# Shaping a nanobody against a SipL SPOCS domain

An exposed protein strand poses a mixed chemical problem: its backbone offers hydrogen bonds, while its side chains set greasy patches next to charges. Here a nanobody faces such a surface on a SipL SPOCS domain-containing protein from Pseudobacteroides. All structures and binding effects below are inferred by computation, not observed.

Target sequence: MNSEIVLTSILLGSQDNIKSRKVLKGSFVLEEGQMDIYEIRKINAAICDVNDYEDEGTYYASGKVKVTMDYLVEKDCDNVESITYYLPFFLNREDKLEELQLERLSINVLFPRSLEIEAYVISCSCK

Starting nanobody: DVQLVESGGGLVQAGGSLGLSCAASGTISIINQMGWYRQAPGKQREMVATSAINGALKYADSAKGRFTISRDNAKNTVYLQMNSLKPEDTAVYYCNYIIYVGPFNYEFYWGQGTQVTVSS

In silico complex, binder last:
Amino acid sequence: MNSEIVLTSILLGSQDNIKSRKVLKGSFVLEEGQMDIYEIRKINAAICDVNDYEDEGTYYASGKVKVTMDYLVEKDCDNVESITYYLPFFLNREDKLEELQLERLSINVLFPRSLEIEAYVISCSCK
Amino acid sequence: DVQLVESGGGLVQAGGSLGLSCAASGTISIINQMGWYRQAPGKQREMVATSAINGALKYADSAKGRFTISRDNAKNTVYLQMNSLKPEDTAVYYCNYIIYVGPFNYEFYWGQGTQVTVSS
């Protein structure tokens, strides 16, 4: 039994000049000391730890998608837990002027303790 | 500060129909998604139907062909029309709004639930 959450960049990920795309996937299980997920309250994601590389006119970027979730542990409780997962990436660029953006995030909560995360990272000529 | 109010639940015989609604009030920015979830006693909450801002609709396999999600953006209201109800549809039904509050920064709001009971 699951609850799939699909978050698409509403204002950023439209029809811009996307030059490359990488789909990142991760499967996660809550650690022994972490409380079960009852209800998701907040999701935040961002690209972090970006490093740029150039080798003989070919450009690359590495980094991580940081996904933070806040959740309730039981019904009618104000107790909110926060967890963070990282999805590392490495992708080719056509041009060093391209920007990295998060296009889409899909989180499948396999209640009560498992998560599947897909993140779409793009490199684009976005202005 | 967003508040969700569900209505439309109740008792119905198998084969019958119910319409649920969920209205959002308060300070609402861009609504990324509206949806319906359900939870039967002793089970985990599961998705029933969602309506995304881009117009995409998604249904659980158990709901396809019987349930229809719709929305009225002017009223910040989401609806679930449930037809051909079965005893296994008995659950508390929750509405859910996912609110965009910044680039990949989303807040989830849930109603308190409305009981749907389908008798055989």

Numbering is sequential along each chain, not by an antibody scheme. Each design is made from, and compared with, the best so far, called the template.

## F104D

Problem: What happens when F104D puts an acid in place of a CDR3 ring?

Solution: The prediction is about level, and the template stays. The ring lies against target S9, A45 and L102 through L105. Aspartate gives up most of that but keeps the backbone hydrogen bonds to target N44 and A45. New bonds from binder N32 and N105 may compensate.

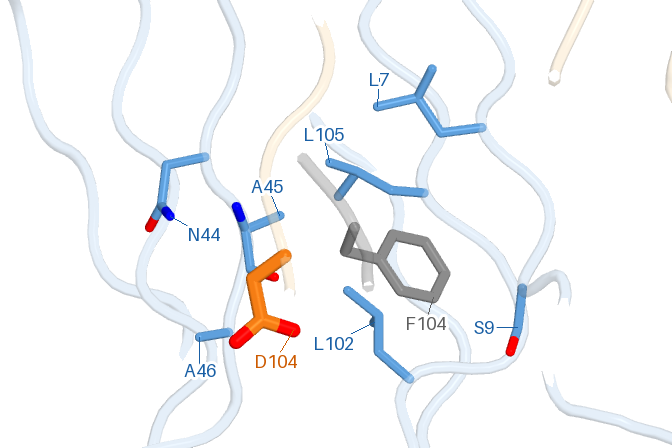
F104D near target S9, N44, A45 and L102, with the old side chain gray, the new one orange and the target blue. Each close-up shows one of several predicted models, with close polar atoms joined by dashes; only those that persist from model to model count as bonds in the text.

## F108S

Problem: How does F108S, a small polar substitution in CDR3, fare?

Solution: The calculation sees little difference, so F108 remains. Phenylalanine covers target I5 and I40 through I43. Serine covers much less, but keeps the backbone pairing with R41 and hydrogen-bonds to the I40 backbone, perhaps offsetting the loss.

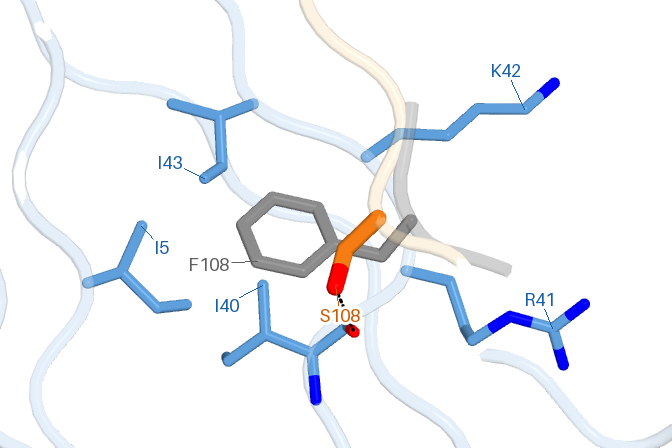
F108S with target I5 and I40 through I43.

## I98L

Problem: Does moving a side-chain branch, with I98L in CDR3, matter?

Solution: The mutation is predicted to diminish binding sharply and is dropped. Both isomers touch target L7. Elsewhere, binder E46 loses target M1 and binder F108 loses target K42, but these small changes hardly explain so large an effect.

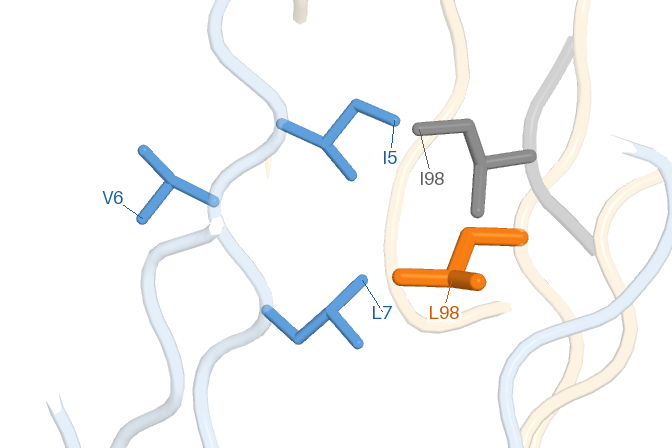
I98L beside target I5, V6 and L7.

## F108K

Problem: What does a positive charge do in CDR3, with F108K?

Solution: The calculation strongly disfavors it, and F108 stays. The model cannot place this binder reliably, so its contacts are unknown. The original ring sits against target R41 and K42, which would plausibly repel a lysine.

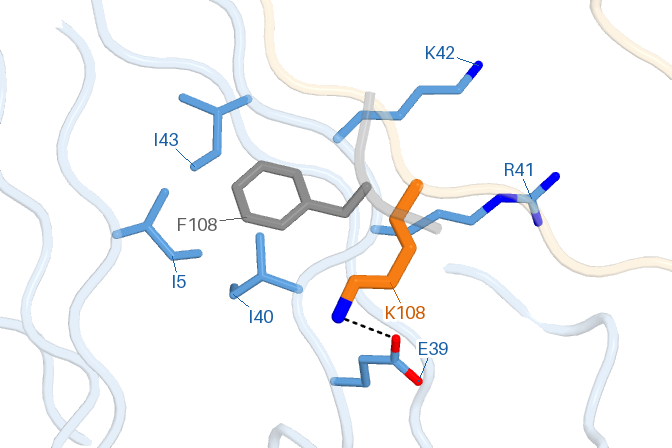
F108K with target I5 and E39 through I43.

## I30M and E107Y

Problem: How do I30M in CDR1 and E107Y in CDR3 perform together?

Solution: The pair comes out behind in the prediction, and neither is kept. Methionine rests on target I10, which isoleucine only grazes. Tyrosine contacts and hydrogen-bonds to target K42, where glutamate is peripheral. These added contacts do not explain the decline, and neither mutation can be singled out.

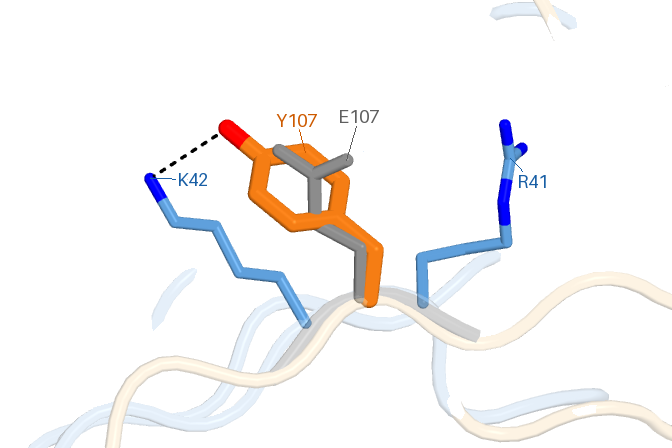
E107Y beside target R41 and K42.

## N32Y and F108W

Problem: What follows from larger side chains, N32Y in CDR1 and F108W in CDR3?

Solution: This design is superior by the score and becomes the template. Binder N32 only skims the target, whereas tyrosine lies against L7 and I10 and hydrogen-bonds to both the side chain and backbone of T8. Tryptophan keeps the contacts of F108 and adds target L7. Greater burial may outweigh the lost salt bridge between binder K58 and target E4, though the credit cannot be divided between the mutations.

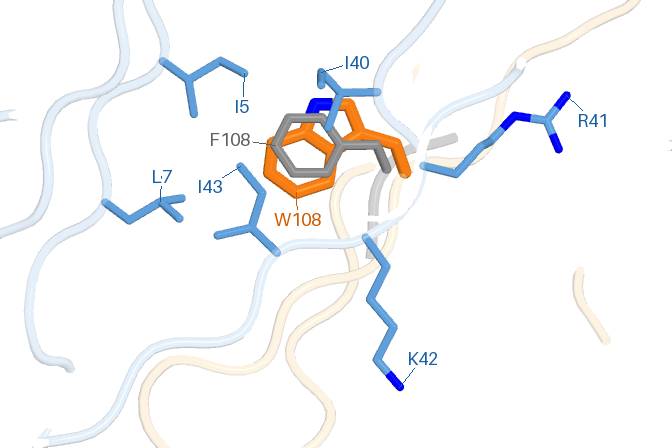
F108W with target I5, L7 and I40 through I43.

## Q33D and W108R

Problem: What comes of two new charges, Q33D in CDR1 and W108R in CDR3?

Solution: By the model, this design is far less likely to bind, and it is discarded. No dependable placement emerges. Binder Q33 has no lasting target contact in the template, while W108 adjoins target R41 and K42. Repulsion of arginine would echo F108K, but Q33D may also contribute.

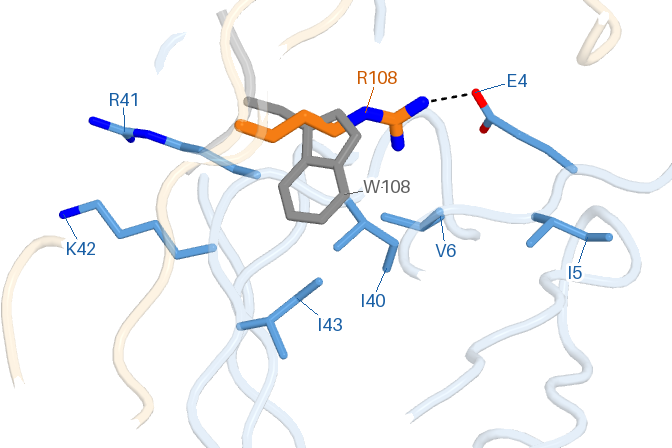
W108R with target E4 through V6 and I40 through I43.

## Y100W and F104L

Problem: How does CDR3 respond to Y100W combined with F104L?

Solution: The result is inferior by the score, so the template holds. The nanobody docks differently. Tryptophan loses the tyrosine's contact with target I10, and leucine pairs with the backbone of target I47 instead of A45. Either mutation could drive the shift.

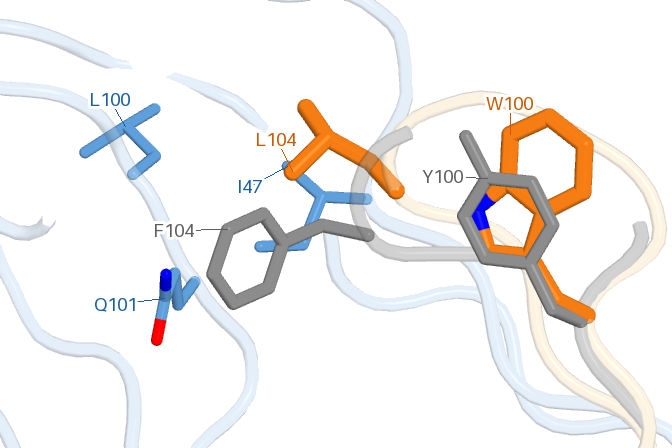
F104L and Y100W near target I47, L100 and Q101, with the template superimposed.

## Y100D

Problem: What is the effect of a short acid in CDR3, through Y100D?

Solution: The calculation disfavors it, and it is not kept. Tyrosine rests on target I10, which aspartate scarcely reaches. Binder Y32 and Y106 also each lose a hydrogen bond to target T8. Aspartate seems too short to offer anything in return.

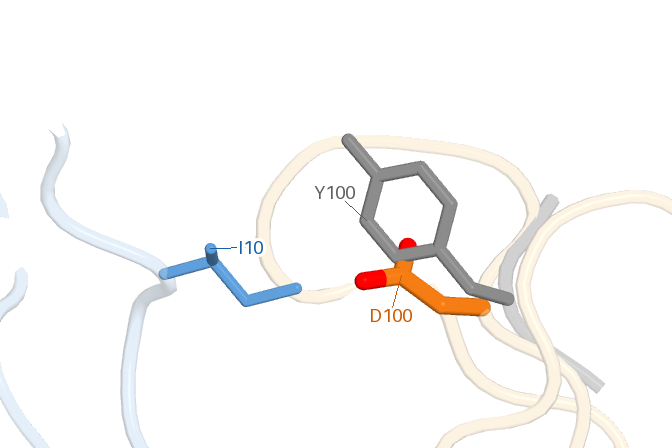
Y100D beside target I10.

## E107N

Problem: What happens when E107N removes a CDR3 charge?

Solution: The prediction is essentially unchanged, and E107 stays. In this template, glutamate forms a salt bridge with target K42. Asparagine substitutes a hydrogen bond, and binder N105 adds another to the same lysine. Neutral partners appear to serve about as well.

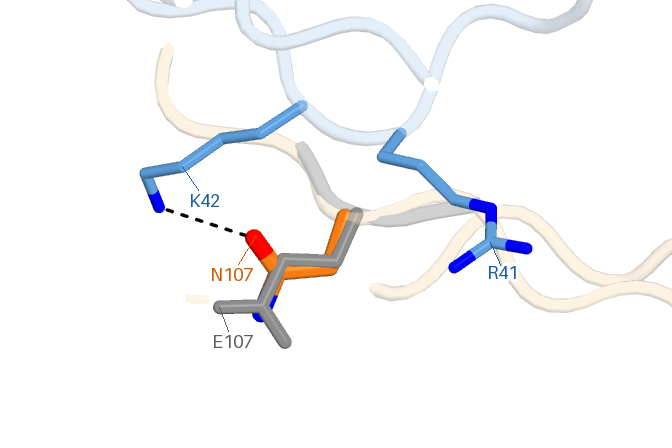
E107N beside target R41 and K42.

## Y106M

Problem: How does a flexible chain compare with a CDR3 ring, in Y106M?

Solution: Methionine is predicted to diminish binding and is set aside. It keeps the contact with target L7 and the backbone pairing with I43, but loses the hydrogen bond to the T8 backbone. The tyrosine hydroxyl probably matters, although ring shape may too.

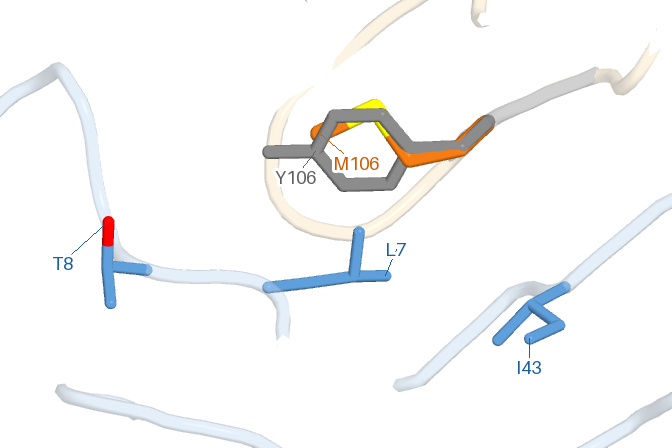
Y106M with target L7, T8 and I43.

## Y100E

Problem: What does a longer acid do in CDR3, with Y100E?

Solution: Glutamate is predicted to boost binding and enters the template. Where tyrosine touches only target I10, glutamate runs along S9, I10 and L11, hydrogen-bonding to S9 and to the backbone of the other two. Binder I30 and I53 also gain contacts with this loop. One more methylene than aspartate apparently brings the carboxylate within reach of the backbone NH groups, so geometry seems to matter more than charge alone.

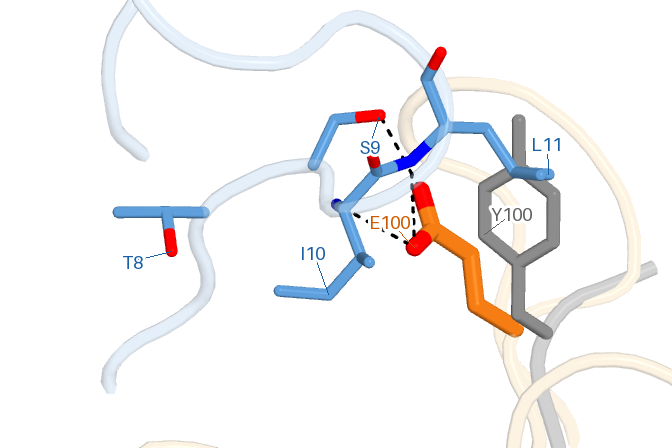
Y100E with target T8 through L11.

## F104S

Problem: How does the small hydroxyl side chain of F104S fare in CDR3?

Solution: This design comes out behind in the prediction, and F104 is retained. The ring nestles among target T8, S9, L12, A45 and L102 through L105. With serine the binder shifts, bonding to the backbone of target I47 and L100. The ring may help hold the pairing with A45, although aspartate preserves it in the starting template.

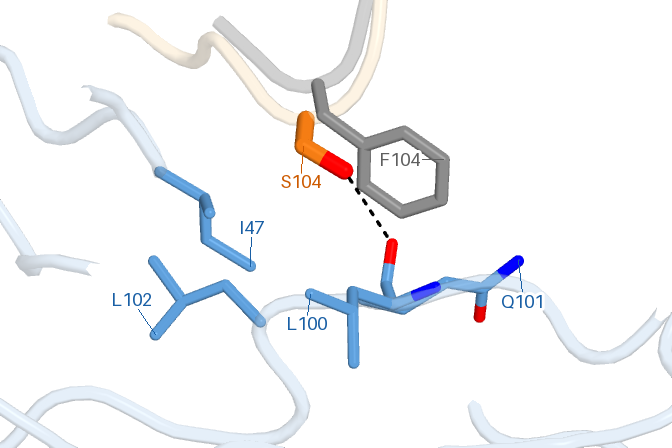
F104S near target I47 and L100 through L102, with the template superimposed.

## N105T

Problem: What does exchanging polar CDR3 residues, with N105T, achieve?

Solution: The calculation favors threonine, which joins the template. Asparagine merely touches target N44, while threonine hydrogen-bonds to it. That bond, and perhaps threonine's preference for an extended backbone, may outweigh the lost contact between binder P103 and target L11.

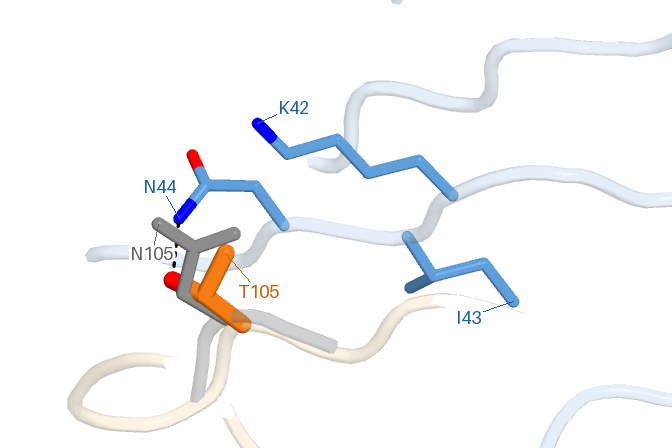
N105T with target K42, I43 and N44.

## F104Q

Problem: What results from placing a long amide in CDR3, with F104Q?

Solution: It is far inferior by the score and is dropped. The binder sits differently, with glutamine leaving the ring's pocket to touch target Q101 and pair with the I47 backbone. The three variants here that lose the A45 pairing all fall behind, though the contacts do not show why this one falls so far.

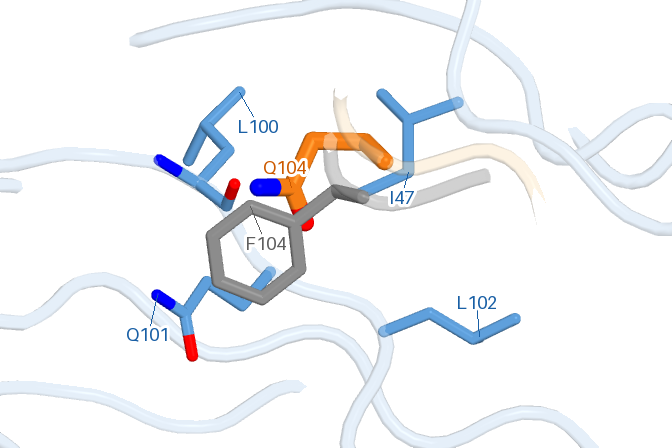
F104Q near target I47 and L100 through L102, with the template superimposed.

## Y32E

Problem: How does an acid serve in CDR1, through Y32E?

Solution: By the model, binding becomes less likely, so Y32 stays. Tyrosine covers target L7, T8 and I10 and hydrogen-bonds to V6 and T8, whereas glutamate only brushes V6 through T8. Binder E100 also loses part of its hold on target I10 and L11. This spot seems to suit a ring that combines burial with hydrogen bonding.

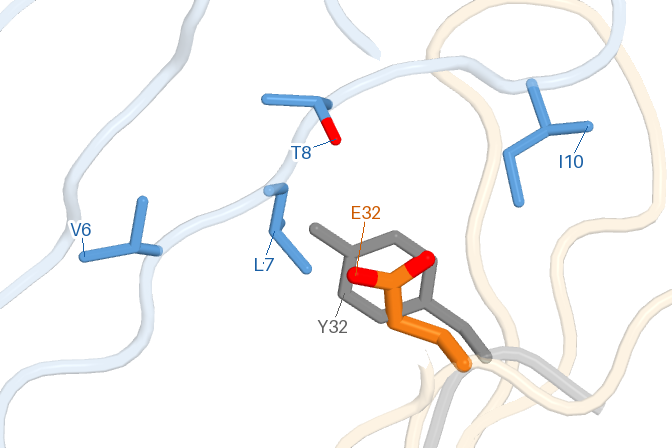
Y32E with target V6, L7, T8 and I10.

## What this target wants from a binder

The best design carries N32Y, Y100E, N105T and F108W. It comes out far ahead of the start in the prediction, with a confidently modelled interface.

Final nanobody: DVQLVESGGGLVQAGGSLGLSCAASGTISIIYQMGWYRQAPGKQREMVATSAINGALKYADSAKGRFTISRDNAKNTVYLQMNSLKPEDTAVYYCNYIIEVGPFTYEWYWGQGTQVTVSS

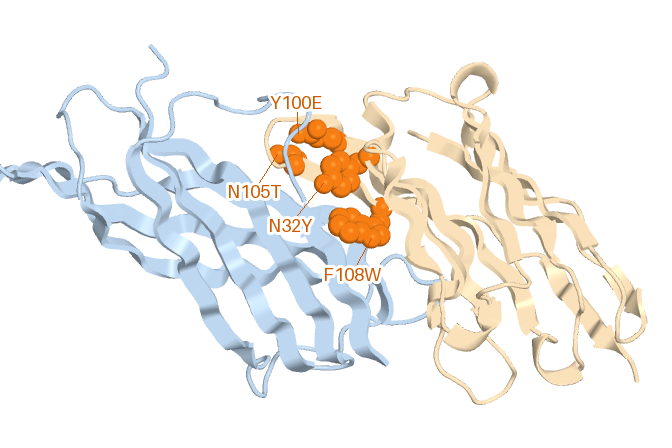
The final complex, with the target pale blue, the binder pale orange and side chains that differ from the start as orange spheres.

The predictions favor a CDR3 that runs along the target's strand, with binder positions 104, 106 and 108 pairing with the backbone of target A45, I43 and R41. Aromatic side chains suit all three, although the starting template tolerates aspartate at 104 or serine at 108. Tryptophan at 108 is favored only in a joint test with N32Y.

Around target V6 through L11, the model prefers side chains that both cover the surface and reach its backbone: binder Y32, Y106 and E100. It also favors binder T105 facing target N44, and accepts either glutamate or asparagine at binder 107 facing target K42.

The calculations argue against positive charge at binder 108, leucine at 98, aspartate at 100, glutamate at 32, methionine at 106, and replacements at 104 that move the backbone pairing away from target A45.